The target is a metalloregulator ArsR/SmtB family transcription factor from Alphaproteobacteria.

Target sequence: MKQTVFFQVLSDETRLRAISLMADEGELCVCELVHALGLSQPKISRHMASMREAGVLVQRRHAQWMFYRIDPALPDWQARAIQAAIDGTRDEAIIRRDKACLKAMKNRPERCSAA

Starting nanobody, numbered sequentially along the chain: EVQLVESGGGLVQPGGSLRLSCAASGFPIRQYDMSWVRQAPGKGLEWIGRILFLGATNYNPSLKSLVTISRDNSKNTLYLQMNSLRAEDTATYYCARDGELVKLPLEGLDIWGQGTTVTVSS

Folding the sequences together gives this model.
């Protein structure tokens, strides 16, 4: 049942933390998620792939970087569920720490700034 | 027939407030990141800010205290609230749809409105 796959995406602490960061930032690369979440790159990459396969994320390549964002074409009920999960966890200490860690990160990858 | 139409511009006194509207047609704004941009006479484009499809806002740091971006998905309309207006805020104001990337100002804006002119003069 595809609906349970979607909720399984949200039921993991790492994926929920990543979703919260991407919702605020628009898109993030694996290196930014590694920095903010404090997990190994292979673990982060597996979470991103799992969420993409479930239809929650889309990806794009720019230079040597892979960027991920929450899919804007998600069914409305899924977007509302994600927003509710973000709202319900917004004030947790770990979520606030993740956001602060990301904002303090130096040498973040260039986006599509080239003309 | 994707289209953005700004409205609400006009003449306003210094210190005044103004709310601009951007009516979208041909696509649902809830599925896109949307930006406001302005251009003062004889000047380049200045990015004001954007609202991401899930509602988070990002602002040009120099304008953050003066502006608020919001939207009404049921009316398919984007808004820019401006307060404490000064003569230097005289410009043509555009709304624009963000294509793919959301972090860099002015990058990836694929659909633009024609603009609405705001004149701040005593």
């Amino acid at each position: 049942m595809k609906q349970t796959v979607f909720f399984q995406v949200l039921s993991d602490e790492t994926r929920l933390r990543a979703i919260s960061l991407m919702a605020d930032e628009g898109e993030l690369c694996v290196c930014e998620l590694v920095h903010a979440l404090g997990l190994s790159q292979p673990k982060i990459s597996r979470h991103m792939a799992s969420m993409r396969e479930a239809g929650v994320l889309v990806q794009r390549r720019h230079a040597q970087w892979m960027f991920y964002r929450i899919d804007p074409a998600l069914p409305d009920w899924q977007a509302r569920a994600i927003q509710a999960a973000i709202d319900g966890t917004r004030d947790e200490a770990i979520i606030r720490r993740d956001k602060a860690c990301l904002k303090a990160m130096k040498n973040r990858p260039e986006r599509c700034s080239a003309a | 027939e994707v289209q953005l139409v700004e409205s609400g511009g006009g003449l306003v006194q210094p210190g005044g407030s103004l709310r601009l509207s951007c009516a979208a047609s041909g696509f649902p704004i809830r599925q896109y990141d949307m930006s406001w941009v302005r251009q003062a006479p004889g000047k380049g484009l200045e990015w004001i800010g954007r609202i991401l499809f899930l509602g988070a806002t990002n602002y040009n740091p120099s304008l953050k205290s003066l502006v608020t971006i919001s939207r009404d998905n049921s009316k398919n309309t984007l808004y820019l609230q401006m307060n404490s207006l000064r003569a230097e805020d005289t410009a043509t104001y555009y709304c624009a749809r963000d294509g793919e990337l959301v972090k860099l100002p002015l990058e990836g804006l694929d659909i633009w409105g024609q603009g609405t002119t705001v004149t701040v003069s005593s």

Nothing here is measured: all structures and effects on binding are a model's predictions.

The first variant, L54->F in the binder's CDR2, comes out behind the starting design in the prediction. L54 rests against target I70, whereas with phenylalanine the model cannot place the binder reliably. The ring may be too bulky for this spot.

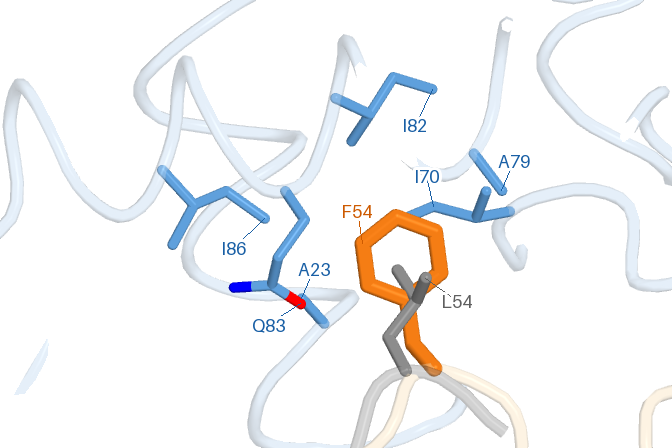
L54->F, with the old side chain gray, the new one orange, and target residues including I70, A79 and I82 blue. These views use one predicted model apiece and draw its polar contacts as dashes; the text counts only contacts that most of the models share.

With K103->R in CDR3, predicted affinity is higher. The lysine only grazes target R111. Arginine forms salt bridges with target E27 and E32, hydrogen-bonds to the backbone of E27 and P109, and lies against E27, F67 and E110. Its flat guanidinium group can engage several acceptors at once, which probably outweighs repulsion from nearby target R108 and R111. This variant becomes the incumbent, the design on which further swaps are made.

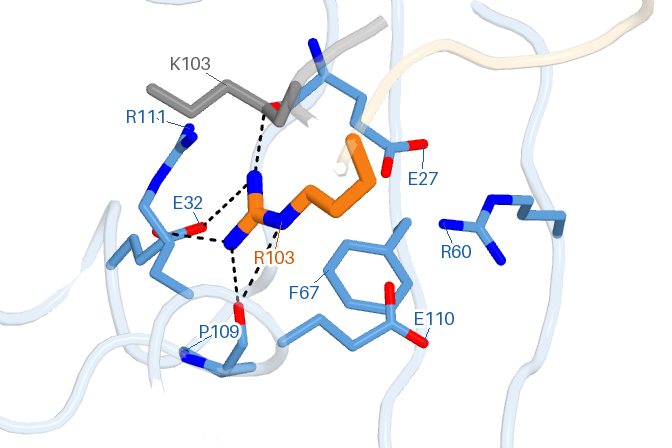
K103->R among target E27, E32, F67 and P109.

Repeated on this incumbent, L54->F is computed to be strongly unfavorable. Leucine's contact with target I70 again gives way to an uncertain binding mode, so the arginine in CDR3 does not appear to compensate.

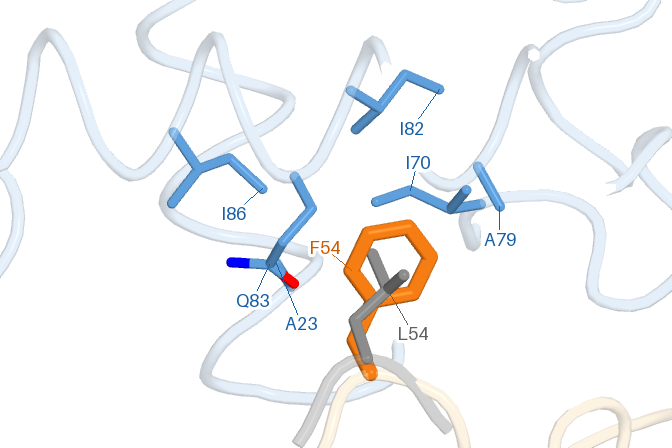
L54->F beside target A23, I70 and I82.

R103->L makes the nanobody far less likely to bind, by the model, and no dependable complex emerges. Leucine's side chain can form neither arginine's salt bridges to target E27 and E32 nor its hydrogen bonds, a plausible cause of the loss.

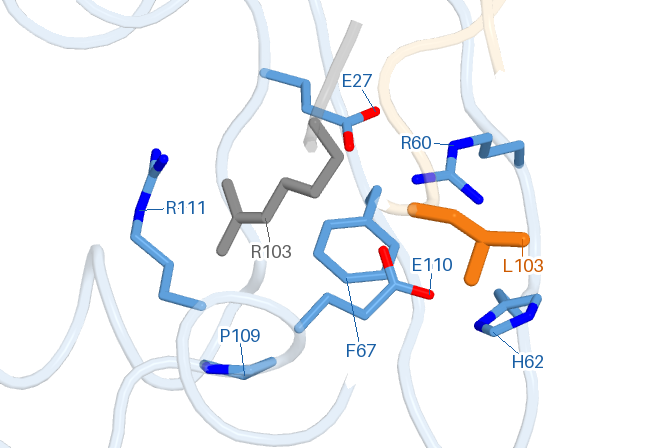
R103->L laid onto the earlier pose, near target E27, F67 and P109.

The modelled interface improves with N58->H/L101->F. In CDR2, histidine keeps asparagine's hydrogen bond to the backbone of target D24 and adds contact with E25. In CDR3, phenylalanine retains leucine's packing against target R60 and R69 and also reaches E27, while binder L52 loses contact with target G26. Both rings seem to cover more surface, though this variant alone cannot divide the credit. Both swaps are carried forward.

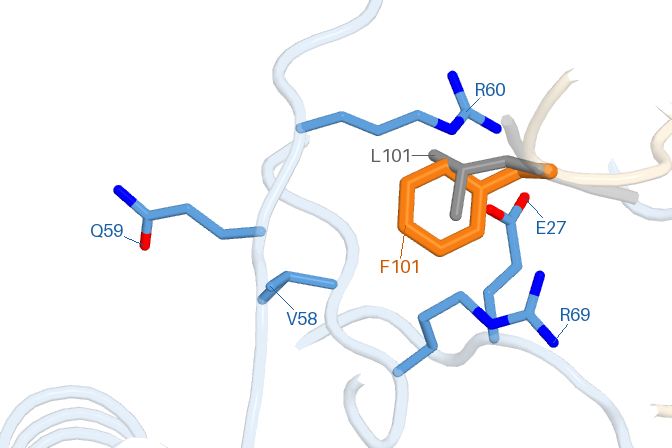
L101->F with target E27, R60 and R69.

Predicted affinity is lower for F53->G in CDR2. The phenylalanine spreads over target I70, D71 and P72, while glycine merely brushes R69. Binder R30 gains a hydrogen bond to the backbone of target L74, and binder L54 reaches target A79, but these apparently cannot replace the ring.

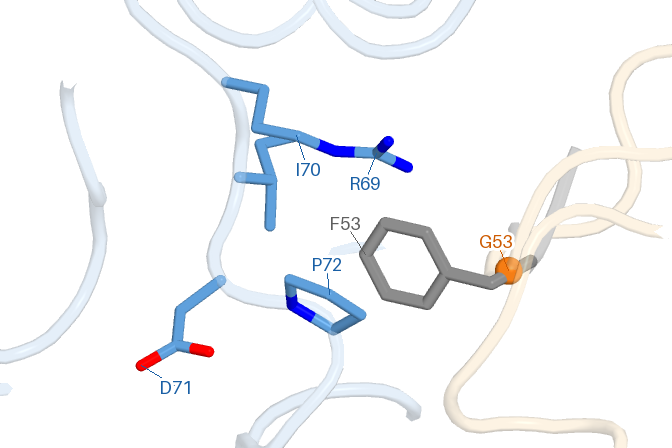
F53->G along target R69, I70, D71 and P72.

Q31->R in CDR1 is computed to be favorable. Glutamine hardly reaches target P72. Arginine hydrogen-bonds to the backbone of target P72, A73 and L74, leans on A73 and forms a salt bridge with D76. A long, positive donor seems well suited to loop carbonyls beside an acidic residue, and R31 joins the incumbent.

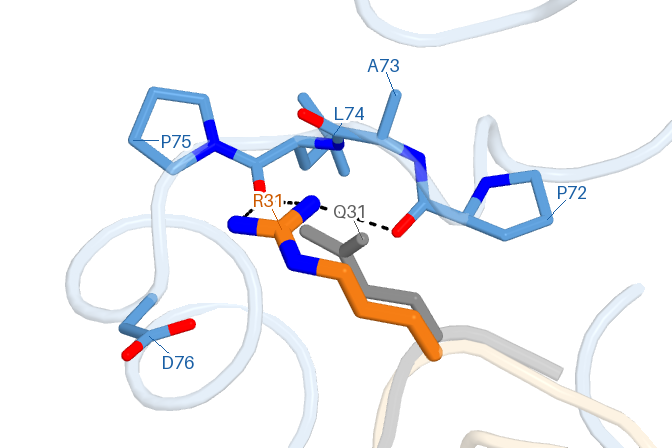
Q31->R beside target P72, A73, L74 and D76.

With R31->Y/V102->K, the modelled interface deteriorates sharply. Tyrosine only skims target P72 and L74, giving up arginine's hydrogen bonds and salt bridge. In CDR3, V102 sits against target G26 and E27, whereas lysine finds no stable partner. The binder also shifts, and either swap could be responsible.

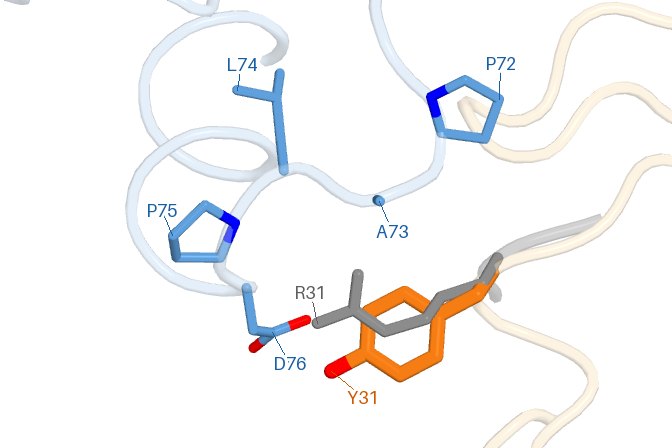
R31->Y near target P72, L74 and D76.

L54->Q/E107->A falls behind the incumbent in the prediction. Glutamine trades leucine's packing against target I70 for glancing contacts with M22, A23, R69, I70 and Q83. In CDR3, alanine loses glutamate's faint contact with target C112 and S113. A polar amide may suit the largely nonpolar surroundings of position 54 poorly, but its effect is not isolated.

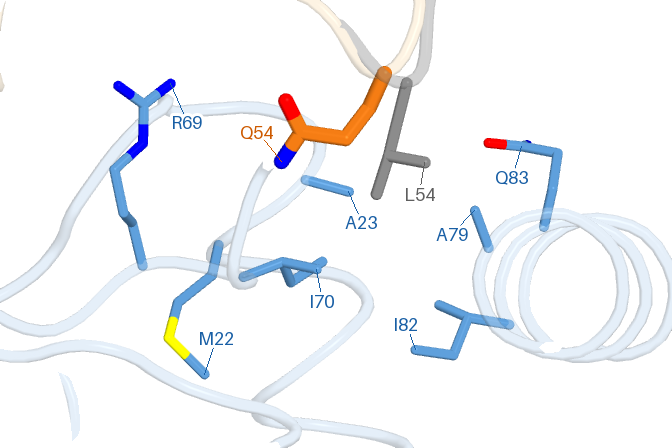
L54->Q among target M22, A23, I70 and Q83.

Predicted affinity is much lower for R31->T/F53->S/A56->L. In the incumbent, these binder positions respectively engage target P72 to L74 and D76, cover target R69 to P72, and touch target D24. The variant has no reliable placement. Shortening two well-connected side chains while enlarging a small one in CDR2 offers several possible causes.

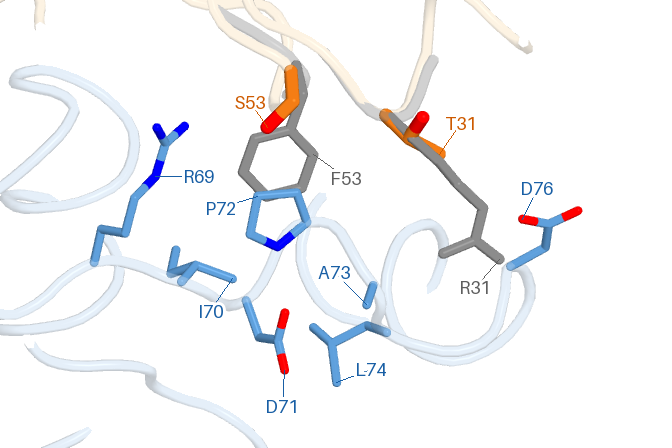
R31->T/F53->S laid onto the earlier pose, with target I70, P72 and D76.

R30->S/L52->G/H58->N is computed to be highly unfavorable. It removes the CDR1 salt bridge from R30 to target D76, the CDR2 leucine that lightly contacts target A23 to G26, and the histidine ring lying against target E25. The model no longer settles on a binding mode, perhaps because these losses add up.

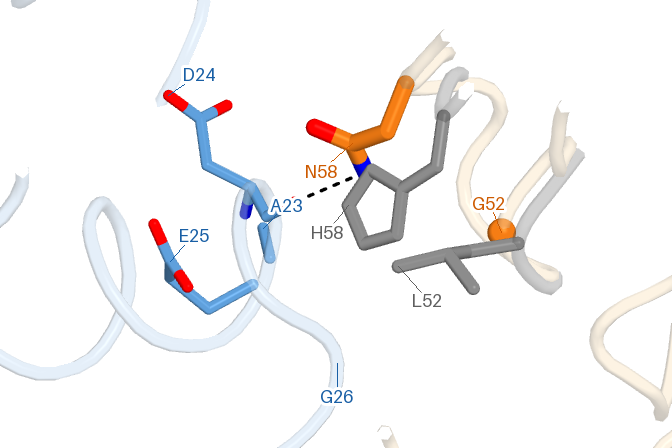
L52->G/H58->N beside target A23, D24, E25 and G26.

L54->I comes out far behind in the prediction. Leucine meets target I70, and isoleucine meets A23, A79 and I82 as well, so the contacts do not explain the result. Branching close to the backbone might strain the binder's loop. Touching more residues need not mean a better fit.

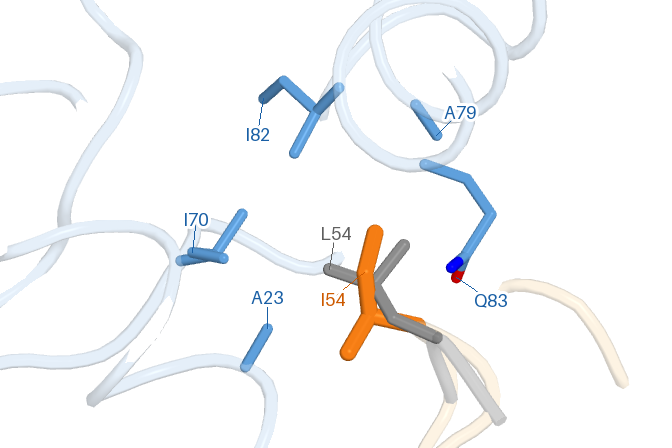
L54->I among target A23, I70, A79 and I82.

The reversal F101->L leaves the nanobody less likely to bind, by the model. In the incumbent, the ring spans target E27, V58, Q59, R60 and R69, while leucine contacts only G26. This single swap supports the idea that phenylalanine contributed when it arrived alongside binder H58.

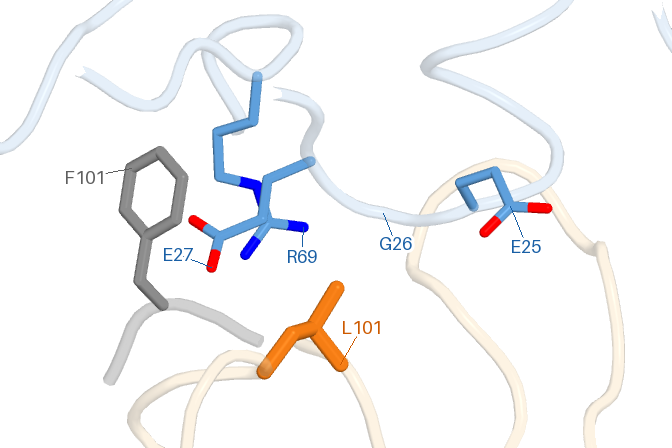
F101->L, with the old binder laid onto the new pose, near target G26, E27 and R69.

F101->G also lowers predicted affinity. Glycine makes a backbone hydrogen bond to target R60, and binder R103 picks up contact with target F67, but these presumably fall short of the ring's broad packing.

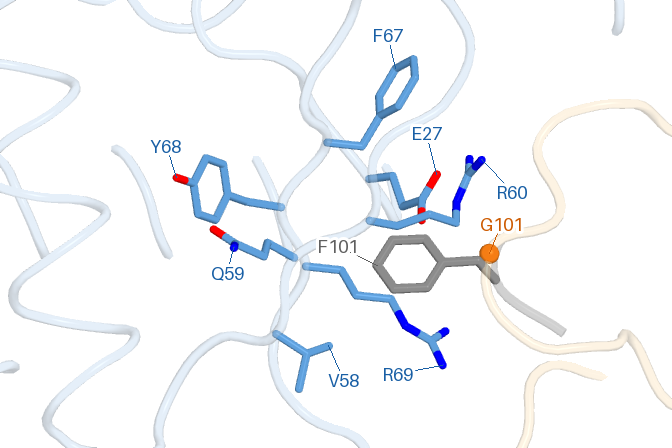
F101->G with target E27, V58, Q59, R60 and R69.

The modelled interface deteriorates greatly with F53->L. Leucine keeps contact with target R69 and P72 but lets go of I70 and D71. Binder R31 also loses all its hydrogen bonds to the backbone of target P72 to L74. The ring may therefore help position CDR1 as well as supply its own packing.

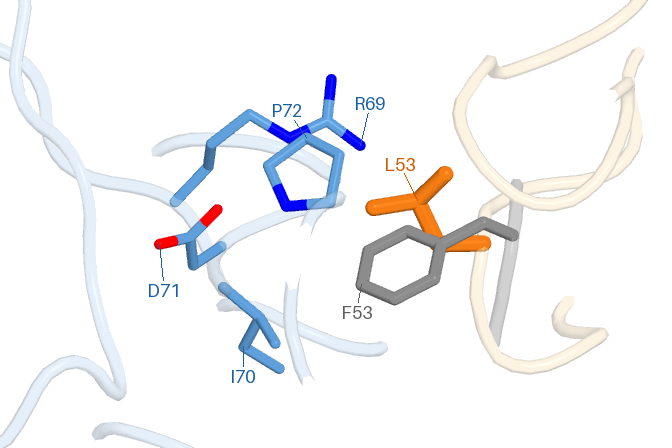
F53->L along target R69, I70, D71 and P72.

R31->K/F101->H/E107->Y comes out ahead in the prediction. Lysine keeps the salt bridge to target D76 and the hydrogen bond to the L74 backbone, but not those to P72 and A73. Histidine only grazes target E27 and R60, and tyrosine has no lasting partner. Meanwhile, binder R103 recovers contacts that come and go between models: the hydrogen bond to target E27, the salt bridge to E32 and packing against F67. Since the swapped residues themselves lose contacts, the benefit may be indirect, and no single swap can claim it. All three enter the incumbent.

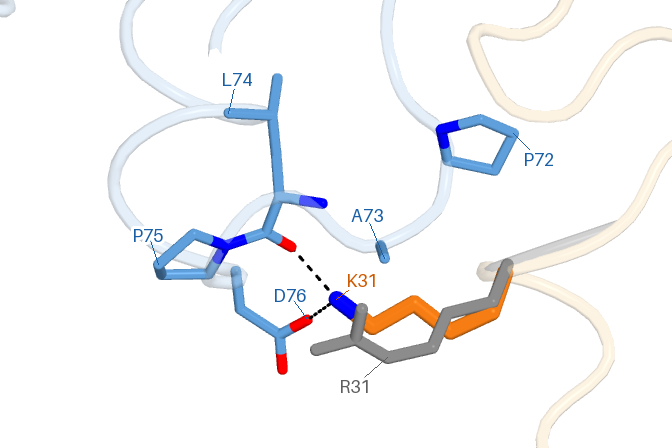
R31->K beside target P72, L74 and D76.

R103->I is computed to be unfavorable. Isoleucine contacts only target G26, whereas arginine bonds to the backbone of E27 and P109, pairs with E32 and lies against F67 and E110. As with leucine, a hydrocarbon side chain seems unable to replace this polar network.

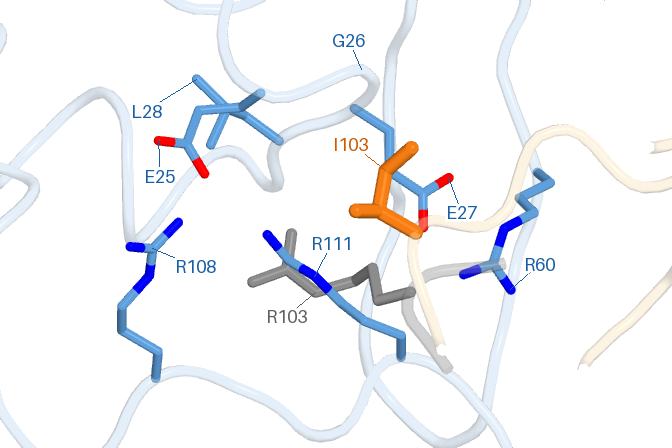
R103->I near target G26, E27 and R108.

The best design overall thus carries Q31->K/N58->H/L101->H/K103->R/E107->Y. Its predicted affinity is far higher than that of the start, and its interface is modelled with confidence.

Final sequence: EVQLVESGGGLVQPGGSLRLSCAASGFPIRKYDMSWVRQAPGKGLEWIGRILFLGATHYNPSLKSLVTISRDNSKNTLYLQMNSLRAEDTATYYCARDGEHVRLPLYGLDIWGQGTTVTVSS

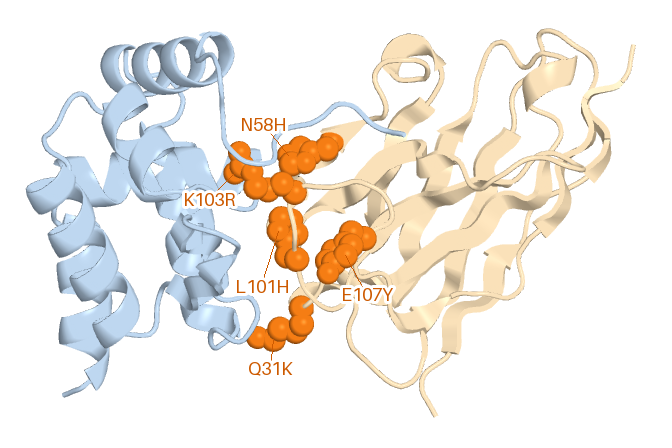
The whole final complex, with the target pale blue, the binder pale orange and side chains that differ from the start as orange spheres.

Against this target, the predictions favor arginine at binder position 103, where it can reach target E32 and the backbone of E27 and P109. Charge alone seems insufficient, since lysine ranks lower. In CDR1 they favor positive side chains facing target D76, with arginine at 30 and lysine or arginine at 31. Binder D33 pairs with target R69, although no swap tests it.

In CDR2, the predictions favor phenylalanine at 53 over target I70 to P72 and leucine at 54 against target I70. Binder L52, A56 and H58 line target D24 to G26, but the evidence for them comes only from combined swaps. At binder position 101, phenylalanine is preferred to leucine or glycine, while H101 and Y107 are supported only together with K31.

The changes to avoid, by the model, are aliphatic residues at binder position 103, loss of the ring at 53, phenylalanine or isoleucine at 54, and combinations that strip positive charge from 30 or 31.